# Design review: a minibinder for a DUF6668 family protein

This site poses a problem of mixed chemistry. A small greasy patch offers a place to bury side chains, but positively charged residues crowd around it and an acidic tail runs along one edge. A binder has to fill the patch without stranding charge, and satisfy the polar rim without giving up fit.

The target is a DUF6668 family protein from Nesterenkonia; the sequence shown may be one domain of it.

Target sequence: MPWPRIPVQDHRLITVAGLHGGAGTSTVTAMLGEQALDAGTGWPVASGWVRPLPRLGVVVVARTHWAGVAAAEDFTQQWLAGELNDSRLLGLILVDDAPRLLEWQRRAVKRLVRKAPLGAHIPWVESWRVQPPDFTKPPKRLQKITRQFHQSAEEEEA

The binder is a 63-residue helical minibinder.

Starting binder sequence: MKTLEEVVATFTPSQKRLVKRIKRIIETDDRKMIANYLEGMANFKGSPDAKLAREVYELIKAA

Co-folded model of the target and the binder:
Amino acid sequence: MPWPRIPVQDHRLITVAGLHGGAGTSTVTAMLGEQALDAGTGWPVASGWVRPLPRLGVVVVARTHWAGVAAAEDFTQQWLAGELNDSRLLGLILVDDAPRLLEWQRRAVKRLVRKAPLGAHIPWVESWRVQPPDFTKPPKRLQKITRQFHQSAEEEEA
Amino acid sequence: MKTLEEVVATFTPSQKRLVKRIKRIIETDDRKMIANYLEGMANFKGSPDAKLAREVYELIKAA
């Protein structure tokens, strides 16, 4: 099934899109900060009266459960085939939804993050079960991920 | 239209090595898919191979 296109009029530096429902786009958007837009589920495409229309910089998000891995695999194949050129893929973020990954999940994450221009894995954070993420002092791993995606998005603009 | 093998035959050792690595990563030798991946690498300035990826992308695209 082709990825549904989502028209986006708010042309922020980074557009965050989920590969399935519950993928974690709100958490990733909060991590990436004010220059990121949560577009929900689907493949975002620039729309509106601006001319020329920009080519959005998109970060796609999926969970590391079975359906999320399957969605990320399907997505990367379609993107590599050139079927999603209406926006620029900045990269793929895989987000855990359980405290521990099984062996097949660890292998899948390692393989999939290499298939995008920039791949990242956000491991389970126990405190997010009981309180919203606080990105004012993120762990070093999340700081690095944020810097890499911002740098990638800004380089296209330059 | 030239095959990937024909195009790569004229590459430097470093260019050939990059193509081999990408084939392994994306698990295909499809010329279009390799070119699309190279474009993604080239557009990520933080990659140590971004400059080489741009160079190889242009060679494959032109062939």

On the target, Trp79, Leu80, Ala81 and Leu118 supply the greasy surface. Arg88, Arg111, Arg114 and Lys115 supply positive charge, and Glu155, Glu156 and Glu157 lead to the terminal Ala158. In the starting model, the binder's helix 3 lies at the centre: Met33 and Tyr37 pack against target Leu80, while the Asn36 side chain hydrogen-bonds to that residue's backbone. Helix 2 adds Ile25 against Arg114, Ile26 against Leu80, and Glu27 in salt bridges with Arg111 and Lys115. In the loop after helix 3, Phe44 packs on Leu118 and Ser152.

Every structure here, and every gain, loss or neutral effect, is a computational estimate, not a measurement.

## 1. Asn43 to Gly

Assessed with Asn43 to Gly, the binder is predicted to outperform the parent sequence. Asn43, at the end of helix 3, only grazes target Arg88, Glu155 and Glu156. In the mutant, the backbone of Gly43 hydrogen-bonds to Arg88, and binder Phe44 also reaches Gln148. Removing the side chain probably lets the backbone come closer to the target. Gly43 is carried forward.

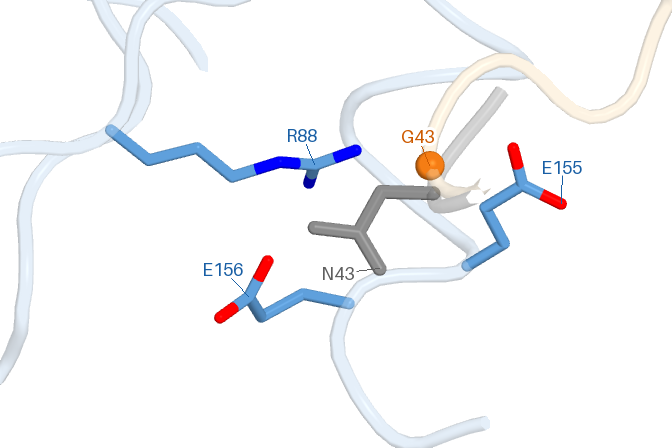
Asn43 to Gly beside target residues Arg88, Glu155 and Glu156, with the old side chain in gray, the new residue in orange and the target in blue. Dashes in these pictures mark polar contacts in a single prediction; a bond that most other predictions lack is treated as absent in the text.

## 2. Tyr37 to Gln

Next to the parent sequence, the Tyr37 to Gln mutant is predicted to bind the target far worse. Tyr37 sits mid-helix 3, packing on target Trp79, Leu80 and Lys115 while its side chain hydrogen-bonds to the backbone of Arg114. With Gln37 the model finds no reliable placement, so its contacts cannot be read. Gln is polar and has no aromatic ring, which likely leaves the greasy patch poorly covered. The parent sequence keeps Tyr37.

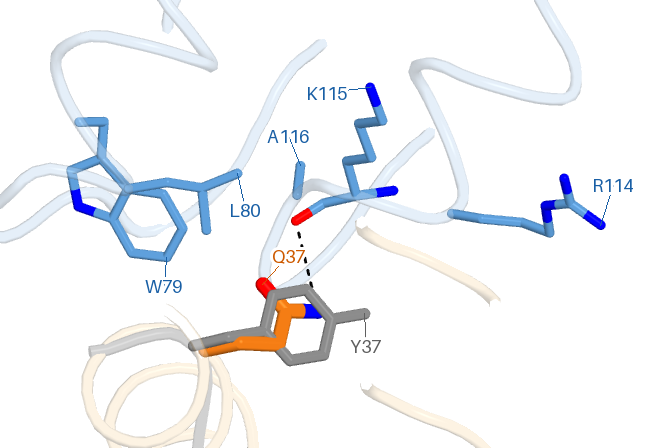
Tyr37 to Gln, with target residues Trp79, Leu80, Arg114, Lys115 and Ala116.

## 3. Asn36 to Ser

Introducing Asn36 to Ser into the binder sharply decreases its predicted affinity for the target. In the parent sequence, the Asn36 side chain hydrogen-bonds to the backbone of target Leu80, one helical turn from the N-terminal end of this contact surface. The mutant yields no dependable bound model. Ser is also polar but shorter, so it may fail to span the same distance. Asn36 stays.

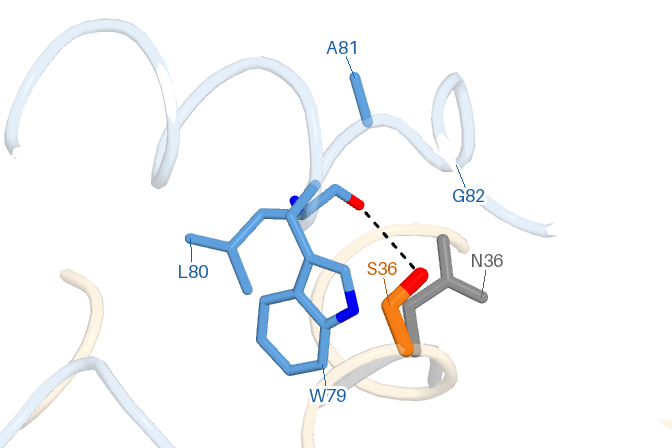
Asn36 to Ser, with target residues Trp79, Leu80, Ala81 and Gly82.

## 4. Met41 to Ile

When Met41 to Ile is introduced into the parent sequence, predicted binding to the target improves. Residue 41 lies near the end of helix 3, and both the old and the new side chain make only slight contact with target Pro117. The one recorded gain is next door, where binder Phe44 now packs on Gln151 as well. These contacts do not really explain the improvement. Ile41 joins Gly43 in the parent sequence.

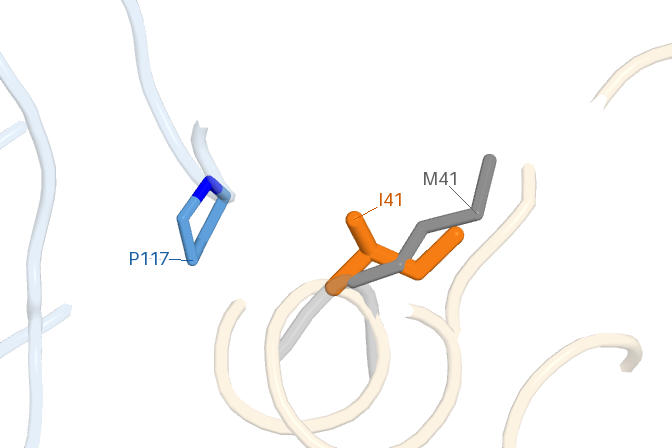
Met41 to Ile, with target residue Pro117.

## 5. Phe44 to Asn

Assessed with Phe44 to Asn, the binder is predicted to outperform the parent sequence. Phe44, in the loop after helix 3, packs on target Leu118, Gln148, Gln151 and Ser152. Asn44 gives up that broad packing, and its side chain hydrogen-bonds to the backbone of Pro117 instead. The likely reason is that much of the surface under the ring is polar, so a specific polar contact can repay the lost packing. Asn44 is carried forward.

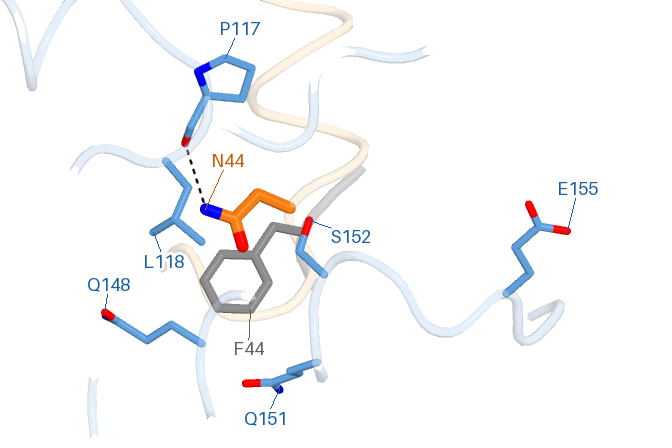
Phe44 to Asn, with target residues Pro117, Leu118, Gln148, Gln151, Ser152 and Glu155.

## 6. Tyr37 to Trp

Next to the parent sequence, the Tyr37 to Trp mutant is predicted to bind the target worse. Trp37 still packs on target Leu80 but loses Trp79 and Lys115, and its side-chain hydrogen bond moves from the backbone of Arg114 to that of Lys115. Elsewhere, the Gly43 backbone gains a hydrogen bond to Ser152, while Glu27 loses its salt bridge with Arg111. Trp keeps the aromatic character but is larger, and probably does not settle well in the space Tyr37 fills. Tyr37 is retained.

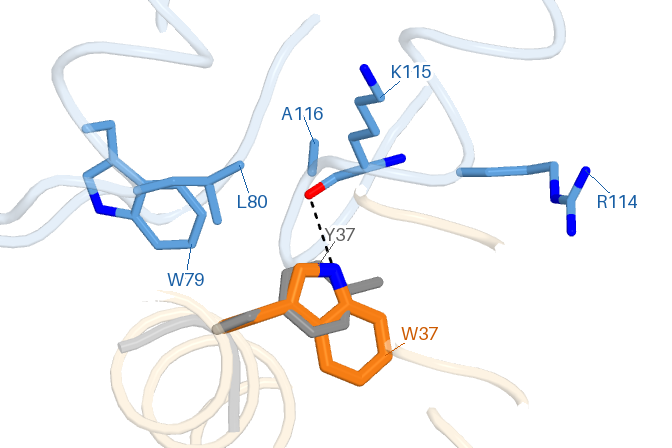
Tyr37 to Trp, with target residues Trp79, Leu80, Arg114, Lys115 and Ala116.

## 7. Tyr37 to Trp, Glu39 to Lys and Ala42 to Ser

Introducing Tyr37 to Trp, Glu39 to Lys and Ala42 to Ser together into the binder increases its predicted affinity for the target. Trp37 now packs on both Leu80 and Lys115 and hydrogen-bonds to the backbone of Lys115. Before the change, Glu39 and Ala42 have no steady target contact. Lys39 packs on Glu157 and Ala158, though it sits near the like-charged Arg55, and the Ser42 side chain hydrogen-bonds to the backbone of Ala158. Binder Arg54 and Tyr57, on helix 4, also engage the tail. The Glu27 salt bridge with Arg111 is lost here too.

Swapping negative for positive charge beside an acidic tail is a plausible benefit, but this mutant cannot divide the credit among its three mutations. All three enter the parent sequence.

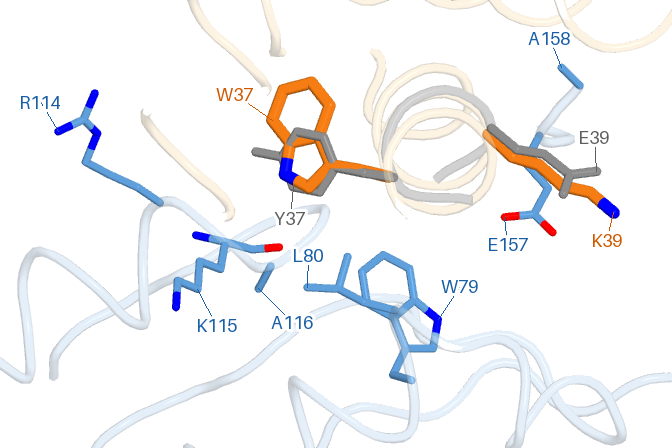
Tyr37 to Trp and Glu39 to Lys, with target residues Trp79, Leu80, Arg114, Lys115, Ala116, Glu157 and Ala158.

## 8. Met33 to Tyr

When Met33 to Tyr is introduced into the parent sequence, predicted binding to the target declines severely. Met33, on helix 3, packs on target Leu80 and Ala81. For Tyr33 the model gives no trustworthy pose, so no replacement contacts can be described. A rigid, bulkier ring probably does not fit where the slim, flexible Met does. Met33 stays.

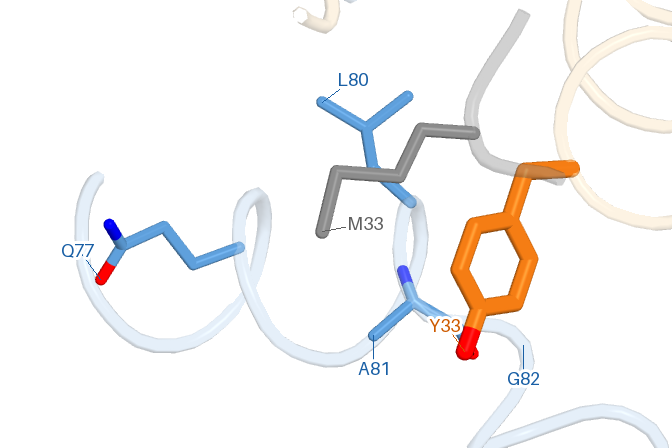
Met33 to Tyr, with target residues Gln77, Leu80, Ala81 and Gly82.

## 9. Asn44 to Asp

Assessed with Asn44 to Asp, the binder is predicted to fall far short of the parent sequence. Asn44 packs on target Leu118, and its side chain hydrogen-bonds to the backbone of Pro117. The Asp44 mutant has no reliable pose of its own. The two side chains are nearly the same size, so the likely trouble is the exchange of a neutral amide for a negative charge. Asn44 stays.

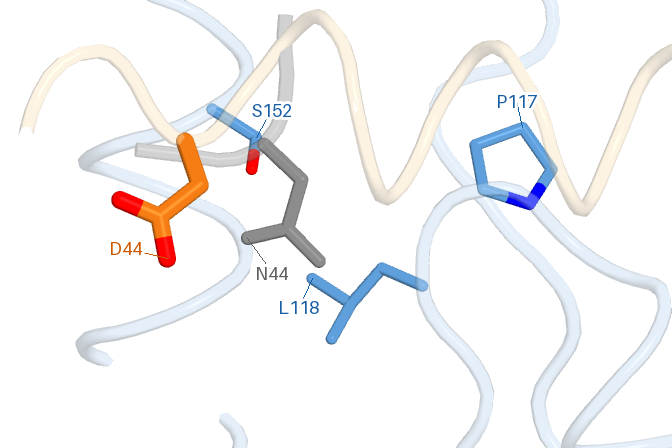
Asn44 to Asp, with the mutant laid onto the earlier design's pose beside target residues Pro117, Leu118 and Ser152.

## 10. Lys39 to Ile

Next to the parent sequence, the Lys39 to Ile mutant is predicted to bind the target far worse. Lys39 packs on target Glu157 and Ala158; Ile39 makes no steady contact. The loss spreads: Trp37 no longer packs on Lys115, and the side chains of Ser42 and Arg54 lose their hydrogen bonds to the backbones of Ala158 and Glu156. Ile has no charge to offer the acidic tail, which probably loosens this whole edge. Lys39 is kept, despite its closeness to Arg55.

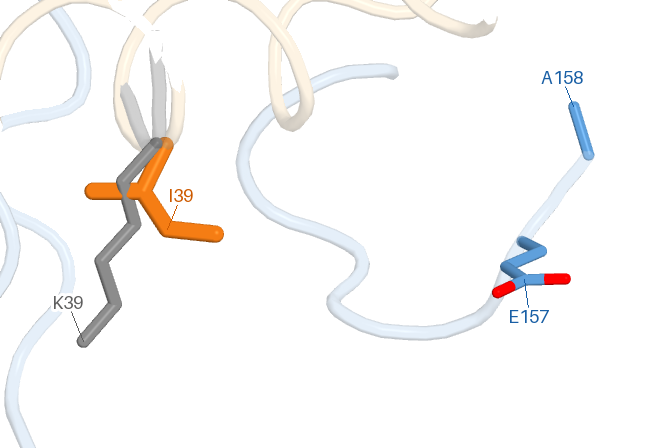
Lys39 to Ile, with target residues Glu157 and Ala158.

## 11. Lys32 to Ala

Introducing Lys32 to Ala into the binder leaves its predicted affinity for the target about unchanged. The Lys32 side chain, early in helix 3, hydrogen-bonds to the backbone of target Ala81. Ala32 cannot do this and only brushes Leu80, while binder Arg54 gains a hydrogen bond to the backbone of Glu157. The Lys32 contact therefore seems to contribute little overall. With no predicted advantage, the mutation is not adopted.

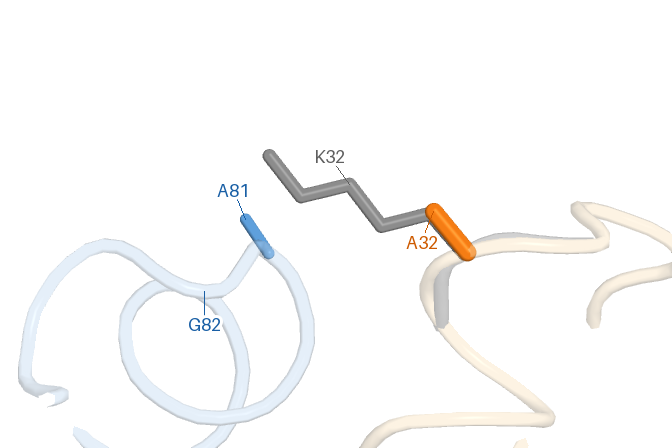
Lys32 to Ala, with target residues Ala81 and Gly82.

## 12. Gly43 to Ala

When Gly43 to Ala is introduced into the parent sequence, predicted binding to the target declines. The backbone hydrogen bond from Gly43 to Arg88 disappears. Ala43 packs on Glu155 and Glu157 instead, and the Trp37 side chain gains a hydrogen bond to the backbone of Arg114. Even one added methyl group probably hinders the close backbone approach, and the new contacts do not make up for it. Gly43 remains.

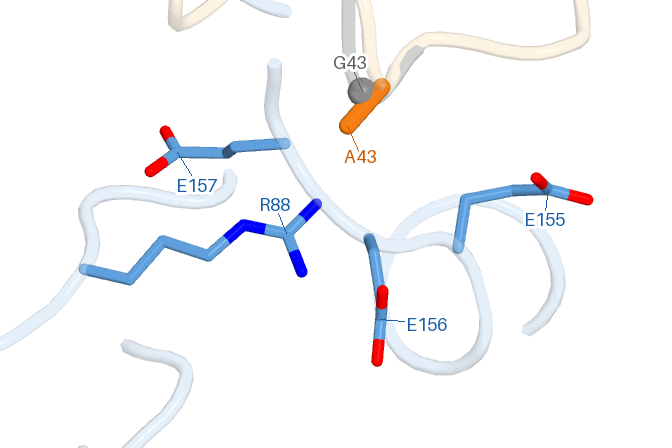
Gly43 to Ala, with target residues Arg88, Glu155, Glu156 and Glu157.

## 13. Met33 to Leu

Assessed with Met33 to Leu, the binder is predicted to do far worse than the parent sequence. Leu33 packs on the same target residues as Met33, Leu80 and Ala81. The recorded loss is on helix 2's side, where Glu27 gives up its salt bridge with Lys115. Leu is greasy too but branched and less flexible, so it may fit less well, although the contacts at position 33 do not show it. Met33 stays.

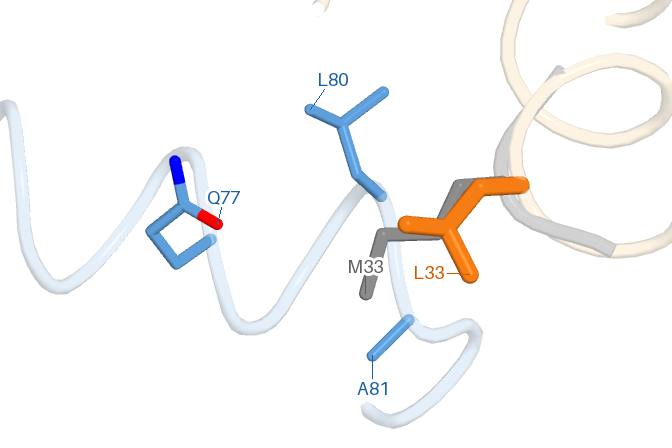
Met33 to Leu, with target residues Gln77, Leu80 and Ala81.

## 14. Glu58 to Val

Next to the parent sequence, the Glu58 to Val mutant is predicted to bind the target about equally well. Glu58, on helix 4, scarcely meets target Ala158, and Val58 has no steady contact at all. Arg54 gains a hydrogen bond to the backbone of Glu157, while Lys39 stops packing on Ala158. A residue this far out on the edge likely has little influence. Glu58 is retained.

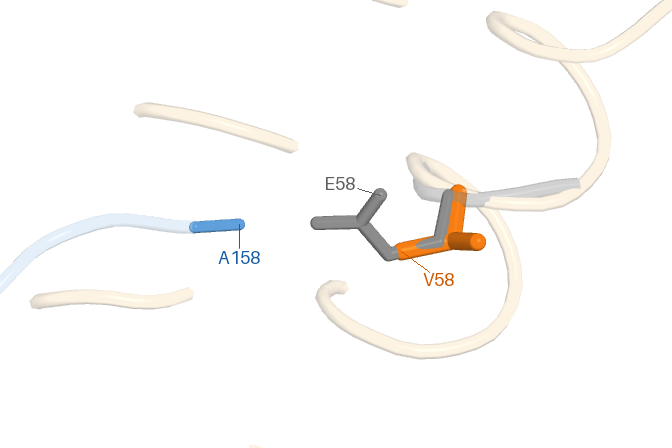
Glu58 to Val, with target residue Ala158.

## 15. Ile25 to Leu

Introducing Ile25 to Leu into the binder greatly decreases its predicted affinity for the target. Ile25, on helix 2, packs on target Arg114 and Lys115; Leu25 has no steady contact, and the whole binder shifts. Arg21 takes over at Arg114, and Asn44 reaches the backbone of Leu90. In exchange, Ile26 loses Leu80, Glu27 loses Lys115 and Lys32 loses Ala81. The two side chains are equally greasy but differently branched, so shape is the likelier cause. Ile25 stays.

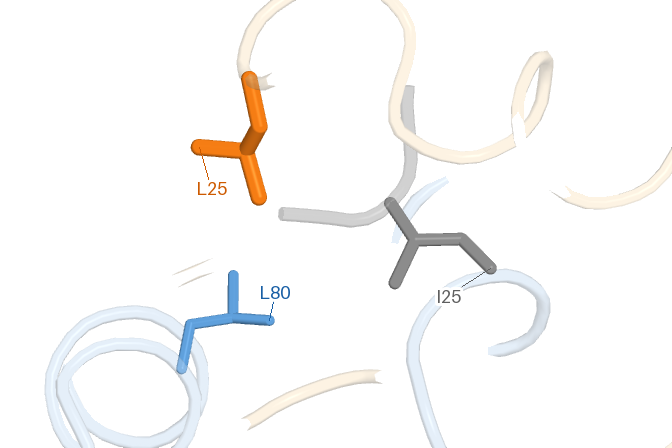
Ile25 to Leu, with the old binder laid onto the new pose near target residue Leu80.

## 16. Lys45 to Arg

When Lys45 to Arg is introduced into the parent sequence, predicted binding to the target holds about steady. In the loop after helix 3, both side chains only skim target Ser152 and Glu155. The mutation preserves the positive charge, which probably explains why so little changes. Lys45 is kept.

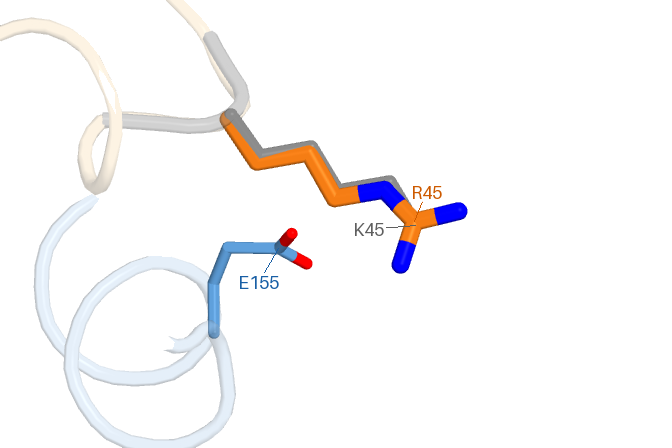
Lys45 to Arg, with target residue Glu155.

## The overall best design

The best design is the triple mutant of section 7, which also carries Gly43, Ile41 and Asn44. It is predicted to bind far better than the starting binder, with a confidently modelled interface.

Final binder sequence: MKTLEEVVATFTPSQKRLVKRIKRIIETDDRKMIANWLKGISGNKGSPDAKLAREVYELIKAA

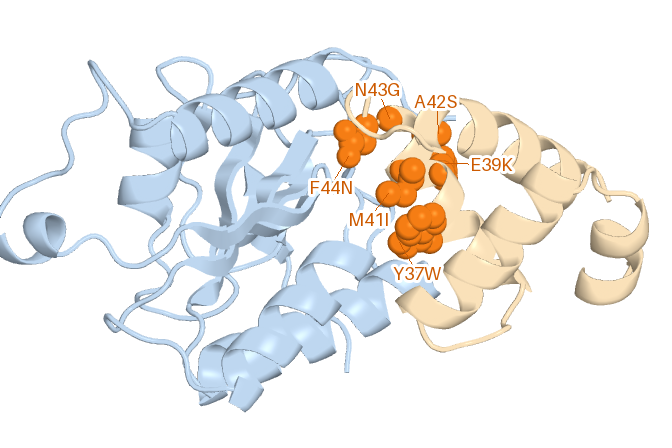
The whole final complex, with the target in pale blue, the binder in pale orange and the side chains that differ from the start as orange spheres.

## What this target wants from a binder

The predictions favor a closely fitted helix 3 over the greasy patch. Met33 suits Leu80 and Ala81 better than Leu or Tyr, and Asn36 outdoes the shorter Ser at the Leu80 backbone. Position 37 wants an aromatic side chain, not Gln. Tyr beats Trp when changed alone; Trp succeeds only alongside Lys39 and Ser42, so its own merit remains open.

Near the acidic tail, a positive side chain at position 39 is favored over Ile. Ser42 contacts the tail, but its separate value is untested. Position 43 wants Gly, since both Asn and Ala do worse. At position 44, neutral, polar Asn is favored over greasy Phe and charged Asp. Ile41 is preferred to Met for reasons the contacts leave unclear.

On helix 2, keep Ile25; even Leu disturbs the modelled pose. Lys32, Lys45 and Glu58 tolerate the changes tried, so they offer room for other needs. Above all, avoid treating similar side chains as interchangeable at the central positions, or judging a mutation by its number of contacts alone.